Side-chain changes in a nanobody designed against ClpS

The target is the ATP-dependent Clp protease adapter protein ClpS from Bacteroidales.

Target sequence: MPQYKEQEGTGSKTRVKDEEPDMYDVVMLNDDFTTMDFVVEVLRTVFFHNQPAAERIMLAIHKKGQSVVGTYTLDIAESKQHKAMQMAQAEGFPLRVKVQPHKG

Starting nanobody, numbered sequentially along the chain: QVQLQESGGGLVQAGGSLRLSCAASGSDFSIYVMGWYRQAPGKQRELVAHSSSEGKTIYADSVKGRFTISRDNAKNTVYLQMNSLKPEDTAVYYCNAYRRLPLKLTDQYWGQGTQVTVSS

Predicted complex (target, then binder):
Amino acid sequence: MPQYKEQEGTGSKTRVKDEEPDMYDVVMLNDDFTTMDFVVEVLRTVFFHNQPAAERIMLAIHKKGQSVVGTYTLDIAESKQHKAMQMAQAEGFPLRVKVQPHKG
Amino acid sequence: QVQLQESGGGLVQAGGSLRLSCAASGSDFSIYVMGWYRQAPGKQRELVAHSSSEGKTIYADSVKGRFTISRDNAKNTVYLQMNSLKPEDTAVYYCNAYRRLPLKLTDQYWGQGTQVTVSS
Repeated sequence: MPQYKEQEGTGSKTRVKDEEPDMYDVVMLNDDFTTMDFVVEVLRTVFFHNQPAAERIMLAIHKKGQSVVGTYTLDIAESKQHKAMQMAQAEGFPLRVKVQPHKG
Repeated sequence: QVQLQESGGGLVQAGGSLRLSCAASGSDFSIYVMGWYRQAPGKQRELVAHSSSEGKTIYADSVKGRFTISRDNAKNTVYLQMNSLKPEDTAVYYCNAYRRLPLKLTDQYWGQGTQVTVSS
């Protein structure tokens, strides 16, 4: 996880910054088989979106073909990618989830 | 009323074949993903095969090369050809039809199931 320490004091240089790792987007792709209810379940349980946010992201995936579902450090992004695809495989869905560098 | 009606189940010896049919009524299912699930006693229902409205197919790993899904959109019917049957294929087979709707999330229907029993 990226962390910043901020120390209030004189001058701008008093701010202390820990190492900030590169960030990665987790991208979920649309397909013709994975149900929208399942996508909402994954968005809520793996990516911790609330119900309204999960529904909005699910609709974006459907309409646009894909959507960023979260942004994390590489190790966390890959862990969540793996979990989402394991859940899909267990249900027989061909859901694809990609991890790519975040472009701010 | 939307209904899915399976047929073609029964008792068959290992190595044999069966063909399941699922006739849909009450709507035009040409825009639906249609397919088959199965449930053995004491187990969770699992995917067998799906056919998309455009004819793309997916199969469970356990049935690839042995089972073939096909559909006849003019008859609103999906078929499952099951070859080289094994005792572990014994289950109730359920027809399923669904489509993804933006405002309803999923529009989904199930049949009542047909028993397939494969004896050794």

Every structure and outcome here reflects how a predictive model sees the interface, and none comes from an experiment.

The first candidate makes the change Ser52Asn in the binder's CDR2, where serine rests against target Phe33. It scores above the starting design and becomes the template, the design to which further changes are made. Asn52 keeps that contact, while binder Tyr37 gains a hydrogen bond to the backbone of target Glu91, and binder Tyr98 and Pro102 reach target Phe93 and Met36, respectively. The benefit may come from a small resettling of the whole interface.

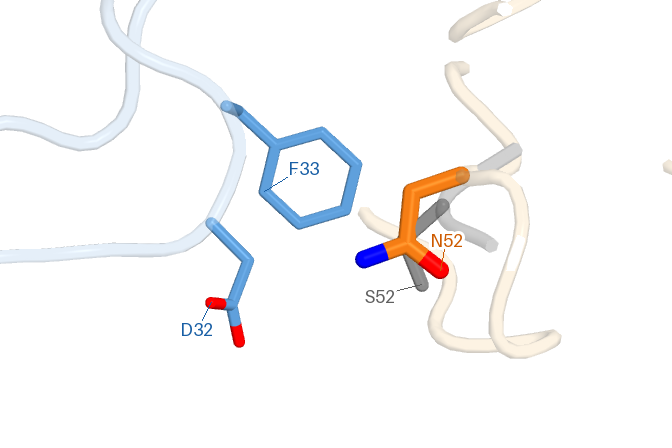
Ser52Asn beside target Asp32 and Phe33, with the old side chain gray, the new one orange and target residues blue. Only one of the repeated predictions is pictured each time, with dashes for its possible hydrogen bonds; the text counts only contacts that most of the models share.

Ile58Tyr replaces a CDR2 residue lying against target Phe33 and Pro94. This candidate scores above the template and takes its place. Tyr58 meets the same partners, whose rings probably suit an aromatic face. Binder His50 and Arg100 gain hydrogen bonds to the target backbone at Gly92 and Met36, respectively, although binder Lys56 leaves target Phe33.

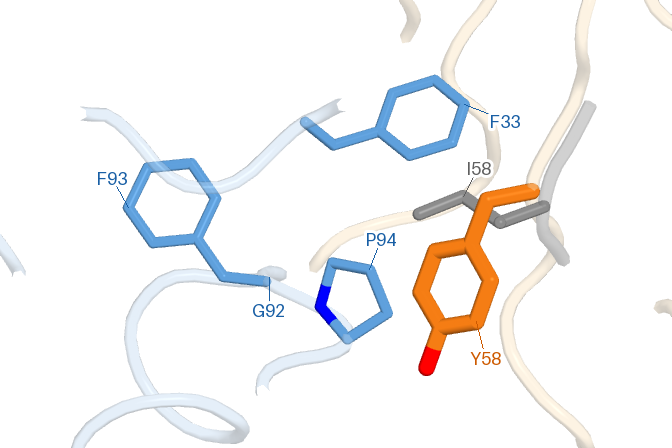
Ile58Tyr with target Phe33, Gly92, Phe93 and Pro94.

In CDR3, Pro102Leu alters a residue that only grazes target Asp37. The result scores below the template. Leucine merely brushes target Met36 and Asp37, so the loop may give up proline's rigidity for little new packing.

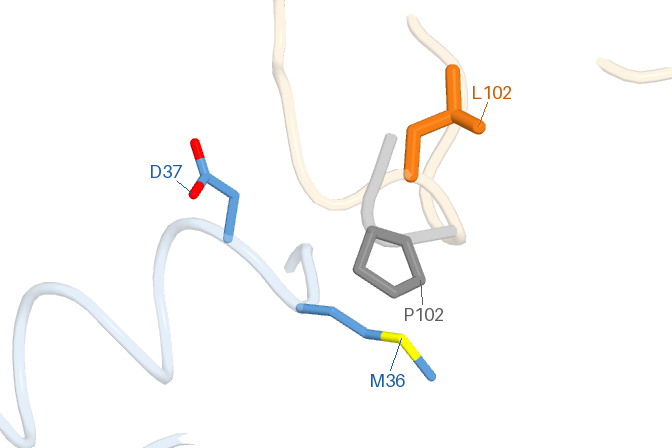
Pro102Leu near target Met36 and Asp37.

Tyr98His changes a CDR3 residue that hydrogen-bonds to the backbone of target Phe33 and nestles against target Phe33, Thr35 and Phe93. The candidate scores far below the template, and no reliable binding arrangement is predicted. The shorter histidine probably cannot both fill this space and reach the backbone.

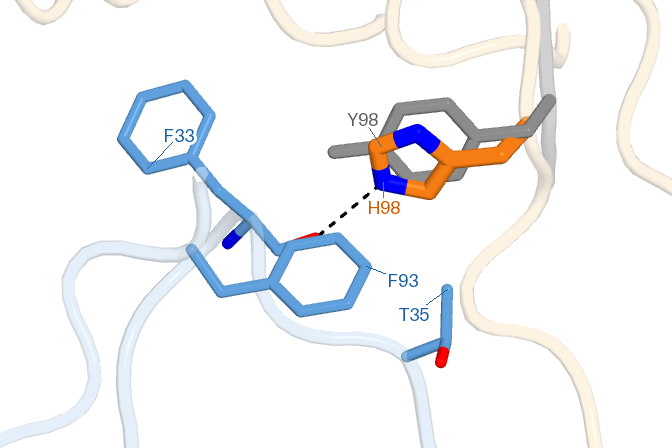
Tyr98His among target Phe33, Thr35 and Phe93.

Leu101Arg affects a CDR3 position with no consistent target contact. It scores about level with the template and is not kept. Arginine only skims target Met36, suggesting that this side chain contributes little.

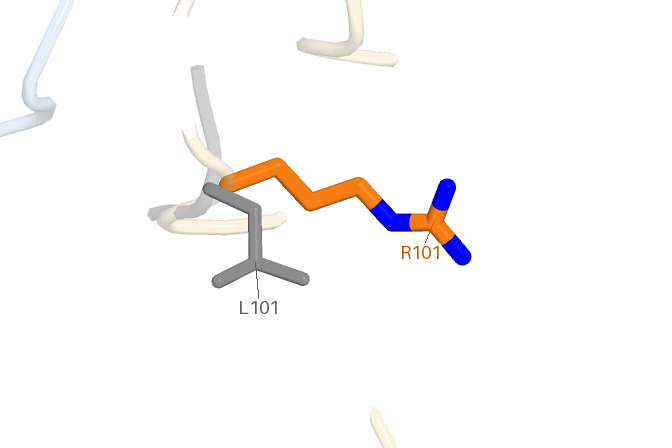
Leu101Arg, with no target residue near enough to draw.

The next candidate combines Tyr58Arg in CDR2 with Arg100Leu, Pro102Leu and Leu103Phe in CDR3. Tyr58 covers target Phe33 and Pro94, while binder Pro102 and Leu103 graze target Asp37. Binder Arg100 lies along target Asp32 and Phe33, hydrogen-bonding to target Asn30 and the backbone at Asp31, Thr34 and Met36. Together the changes score far below the template, with no dependable placement. Losing arginine's polar network is a plausible cause, though it is not isolated here.

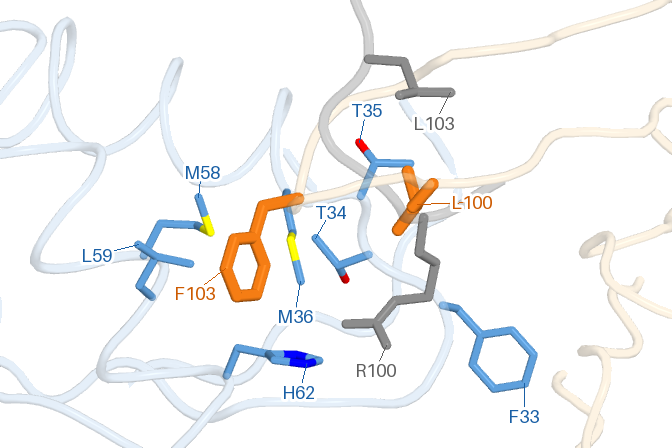
Arg100Leu and Leu103Phe, overlaid on the template's pose, with target Phe33 to Met36, Met58, Leu59 and His62.

Asn52Ser and Glu54Asp in CDR2 accompany Pro102Glu and Leu105Thr in CDR3. Beforehand, Asn52 touches target Phe33, Glu54 sits near the like-charged target Asp32, Pro102 grazes target Asp37, and Leu105 has no regular partner. This set scores far below the template. Ser52 still meets target Phe33, Asp54 has no lasting contact, and Glu102 and Thr105 skim target Asp37. Undoing the earlier gain at position 52 and placing an acid near that aspartate may both hurt.

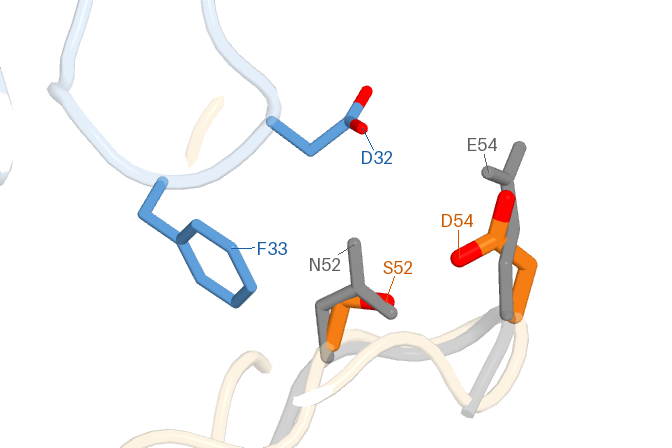
Asn52Ser and Glu54Asp beside target Asp32 and Phe33.

Another candidate carries Lys56Asn, Thr57Lys and Tyr58Val in CDR2, plus Arg99Asn in CDR3. Lys56 forms a salt bridge with target Asp32, Tyr58 covers target Phe33 and Pro94, and Thr57 and Arg99 lightly touch target Phe33 and Thr35, respectively. It scores below the template. Asn56 hydrogen-bonds to target Asp32 and meets target Phe33, Lys57 and Val58 keep their predecessors' partners, and Asn99 loses contact. The missing charge pair and the smaller side chain at 58 are likely costs.

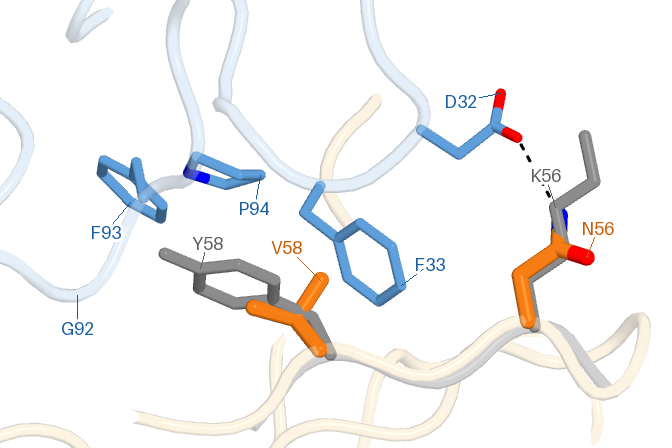
Tyr58Val and Lys56Asn with target Asp32, Phe33 and Gly92 to Pro94.

Tyr58Trp enlarges the CDR2 ring resting on target Phe33 and Pro94. The candidate scores far below the template and cannot be placed with confidence. Since isoleucine, valine and tyrosine all fit here, tryptophan may simply be too bulky.

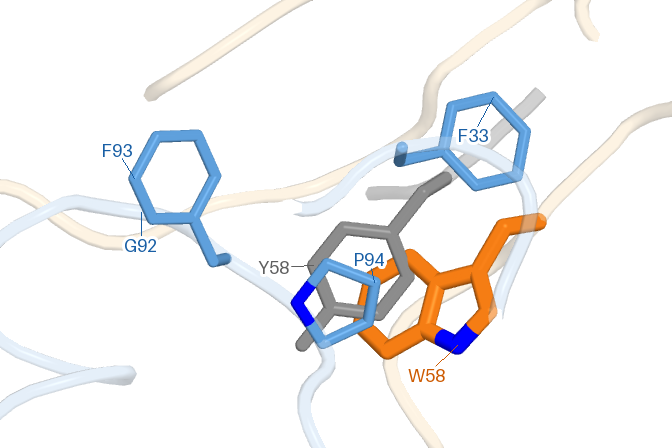
Tyr58Trp with target Phe33, Gly92, Phe93 and Pro94.

Ser51Ile changes a CDR2 residue in marginal contact with target Phe33. It scores on a par with the template, which stays. Isoleucine remains just as peripheral, and binder Lys56 loses its packing against target Asp32 at no evident cost.

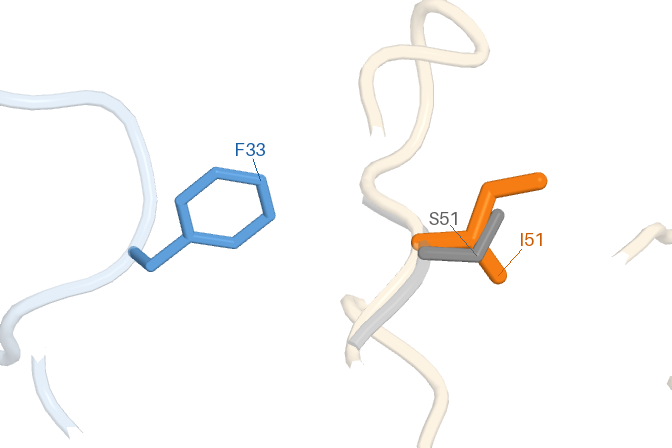
Ser51Ile near target Phe33.

Thr57Met in CDR2 comes with Tyr98Phe, Pro102Met and Leu103His in CDR3. Of the old residues, only Tyr98 is closely engaged, against target Phe33, Thr35 and Phe93; the others graze target Phe33 or Asp37. The combination scores far below the template and yields no trustworthy arrangement. Phenylalanine lacks the hydroxyl that bonds to the target backbone, a likely liability, although the other changes may contribute.

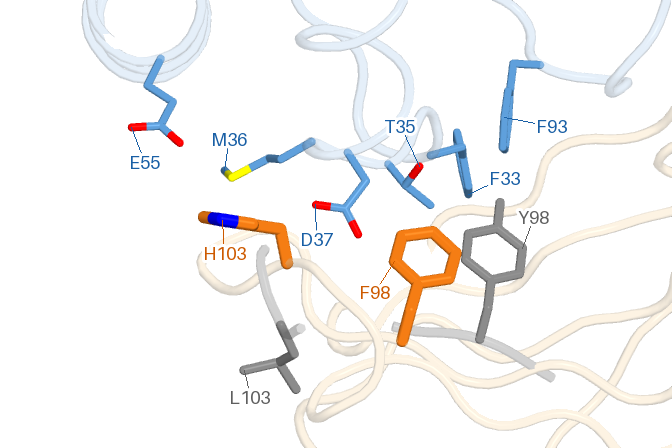
Tyr98Phe and Leu103His with target Phe33, Thr35 to Asp37, Glu55 and Phe93.

Ser51Gly removes the side chain of a CDR2 residue that brushes target Phe33. The candidate scores about the same as the template and is not retained. Glycine keeps the faint contact, so position 51 appears tolerant of both larger and smaller residues.

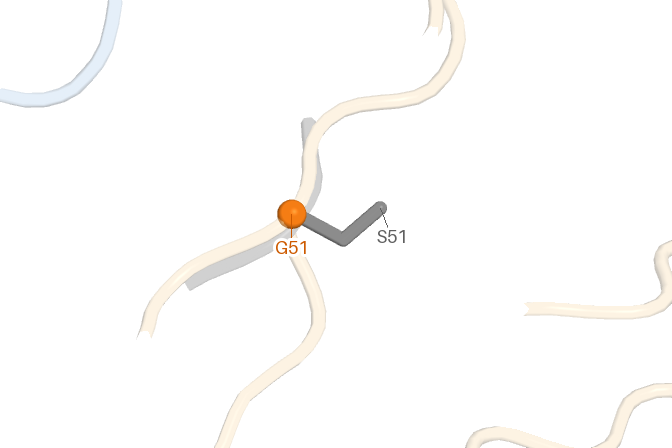
Ser51Gly, with no target residue near enough to draw.

Val33Leu in CDR1 joins Asn52Gln and Lys56Gly in CDR2 and Arg99His in CDR3. Binder Val33 and Asn52 flank target Phe33, Lys56 pairs with target Asp32, and Arg99 skims target Thr35. This candidate scores far below the template, with its position on ClpS left uncertain. Crowding around target Phe33 and loss of the salt bridge could each be responsible.

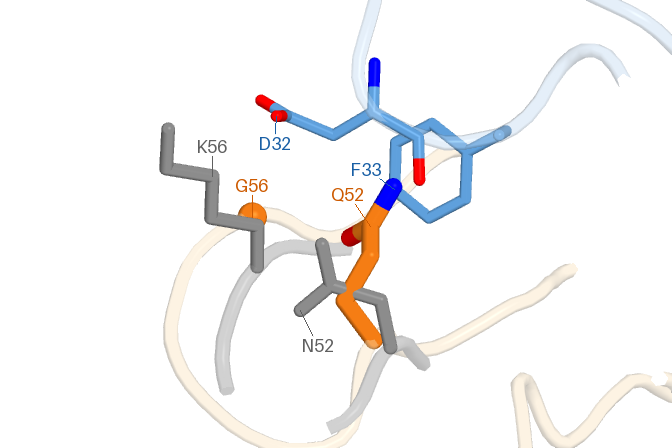
Asn52Gln and Lys56Gly, overlaid on the template's pose, with target Asp32 and Phe33.

Arg100Trp replaces the CDR3 arginine that hydrogen-bonds along the target stretch from Asn30 to Met36. It scores far below the template, and no convincing complex emerges. A rigid indole probably cannot reproduce the bonds of a guanidinium group on a flexible chain.

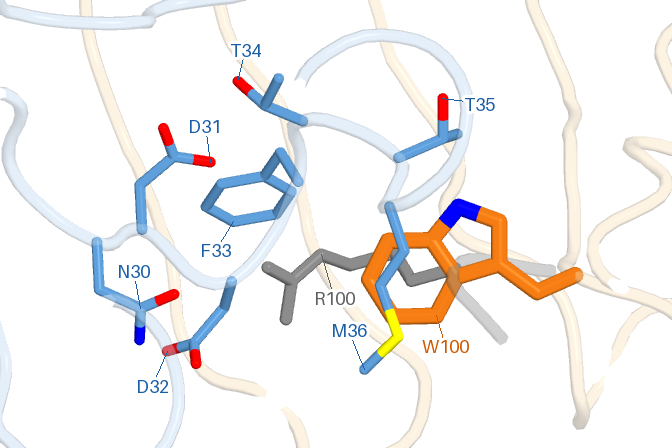
Arg100Trp alongside target Asn30 to Met36.

His50Leu in CDR2 is combined with Leu101Arg, Pro102Leu and Thr106Ser in CDR3. His50 touches target Phe33 and hydrogen-bonds to the backbone of target Gly92. Binder Pro102 grazes target Asp37, while binder Leu101 and Thr106 have no stable partners. The candidate scores above the template and replaces it. Leu50 sits against target Phe33 and Pro94, Arg101 skims target Met36, and Leu102 settles onto target Met36, Met58 and Leu59. Binder Ser106 meets target Thr35 and hydrogen-bonds to target Asp37.

Elsewhere, binder Tyr37 shifts its hydrogen bond from the backbone of target Glu91 to that of Gly92, binder Leu47 reaches target Pro94, and binder Asn52 bonds to the backbone of target Asp32. Binder Val33 leaves target Phe33, and Arg100 loses its backbone bond to target Met36. The added nonpolar packing plausibly helps, but no single change can be credited. Alone, Pro102Leu scores below the template and Leu101Arg is neutral, so their effects may depend on context.

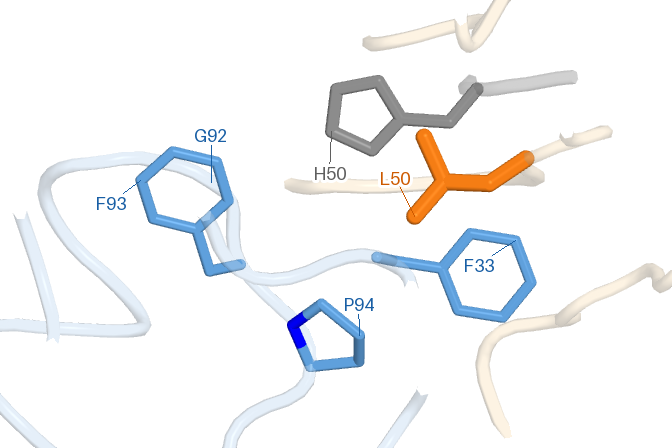
His50Leu with target Phe33, Gly92, Phe93 and Pro94.

Arg100Tyr changes the CDR3 arginine, which now lies along target Asp32, Phe33 and Thr34 and bonds to the Thr34 backbone. The result scores far below the template. Tyrosine contacts target Thr35 and Met36 instead. Binder Lys104 reaches target Asp37, but binder Leu102 and Leu103 lose target Met58 and Glu55, respectively. As with tryptophan, a ring seems unable to supply arginine's anchoring.

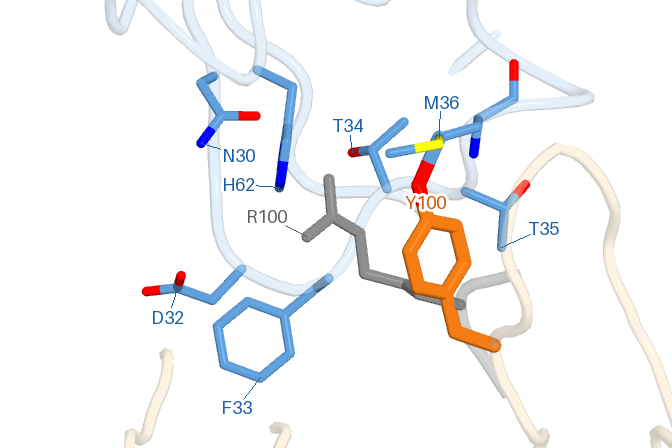
Arg100Tyr with target Asn30, Asp32 to Met36 and His62.

Leu50His in CDR2 is grouped with Leu102Glu, Leu103Phe and Ser106Glu in CDR3. In the template, Leu50 contacts target Phe33 and Pro94, and Leu102 covers target Met36, Met58 and Leu59. Binder Leu103 touches target Glu55, and Ser106 engages target Thr35 and Asp37. This candidate scores far below the template. His50 regains its bond to target Gly92, but the recent contacts of binder Tyr37, Leu47 and Asn52 revert. Phe103 reaches target Met36 and Met58, while Glu102 only grazes target Asp37 and Glu106 disengages. Glutamates probably suit neither the nonpolar patch nor the nearby aspartate.

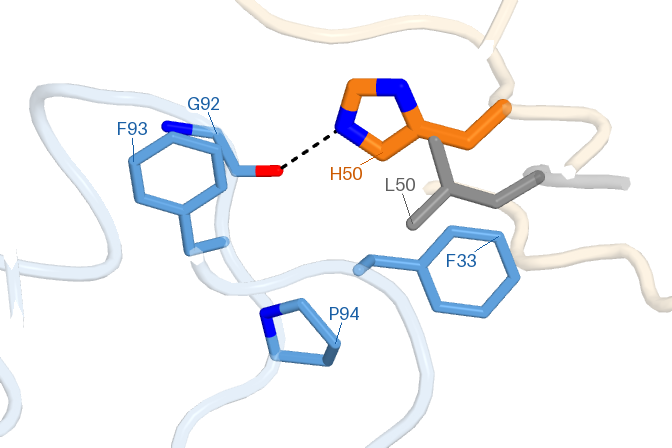
Leu50His with target Phe33, Gly92, Phe93 and Pro94.

The best design overall carries His50Leu, Ser52Asn, Ile58Tyr, Leu101Arg, Pro102Leu and Thr106Ser. It scores far above the starting nanobody, and its interface is predicted with moderate confidence.

Final sequence: QVQLQESGGGLVQAGGSLRLSCAASGSDFSIYVMGWYRQAPGKQRELVALSNSEGKTYYADSVKGRFTISRDNAKNTVYLQMNSLKPEDTAVYYCNAYRRRLLKLSDQYWGQGTQVTVSS

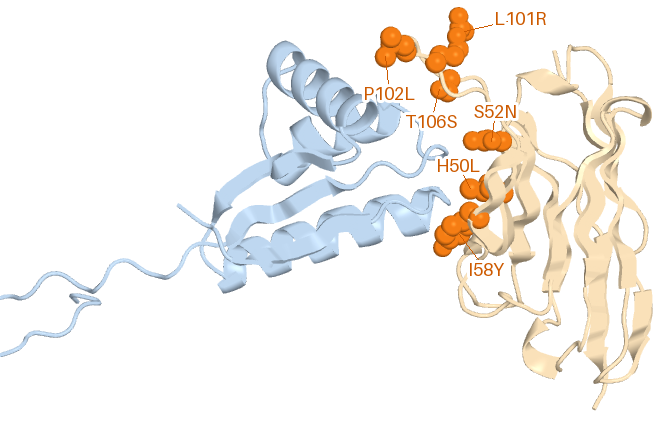
The final complex, with the target pale blue, the binder pale orange and side chains that differ from the start as orange spheres.

The predictions favor a binder that surrounds target Phe33 and the neighboring Gly92 to Pro94 loop. Binder Leu50, Asn52, Tyr58 and Tyr98 do this with nonpolar surfaces and hydrogen bonds to the backbone, supported by framework Tyr37 and Leu47. They also favor arginine at binder position 100 and a lysine at 56 opposite target Asp32. In combination with Leu50, they favor leucine at 102 on the target's Met36, Met58 and Leu59 patch, and a small hydroxyl side chain at 106 beside target Asp37. Binder positions 51 and 101 appear permissive. The predictions disfavor tryptophan at 58, histidine at 98, aromatic rings at 100 and leucine at 102 introduced alone. Less certainly, because these occur only in combinations, they disfavor losing the Tyr98 hydroxyl or the Lys56 charge, and placing acids at 102 or 106.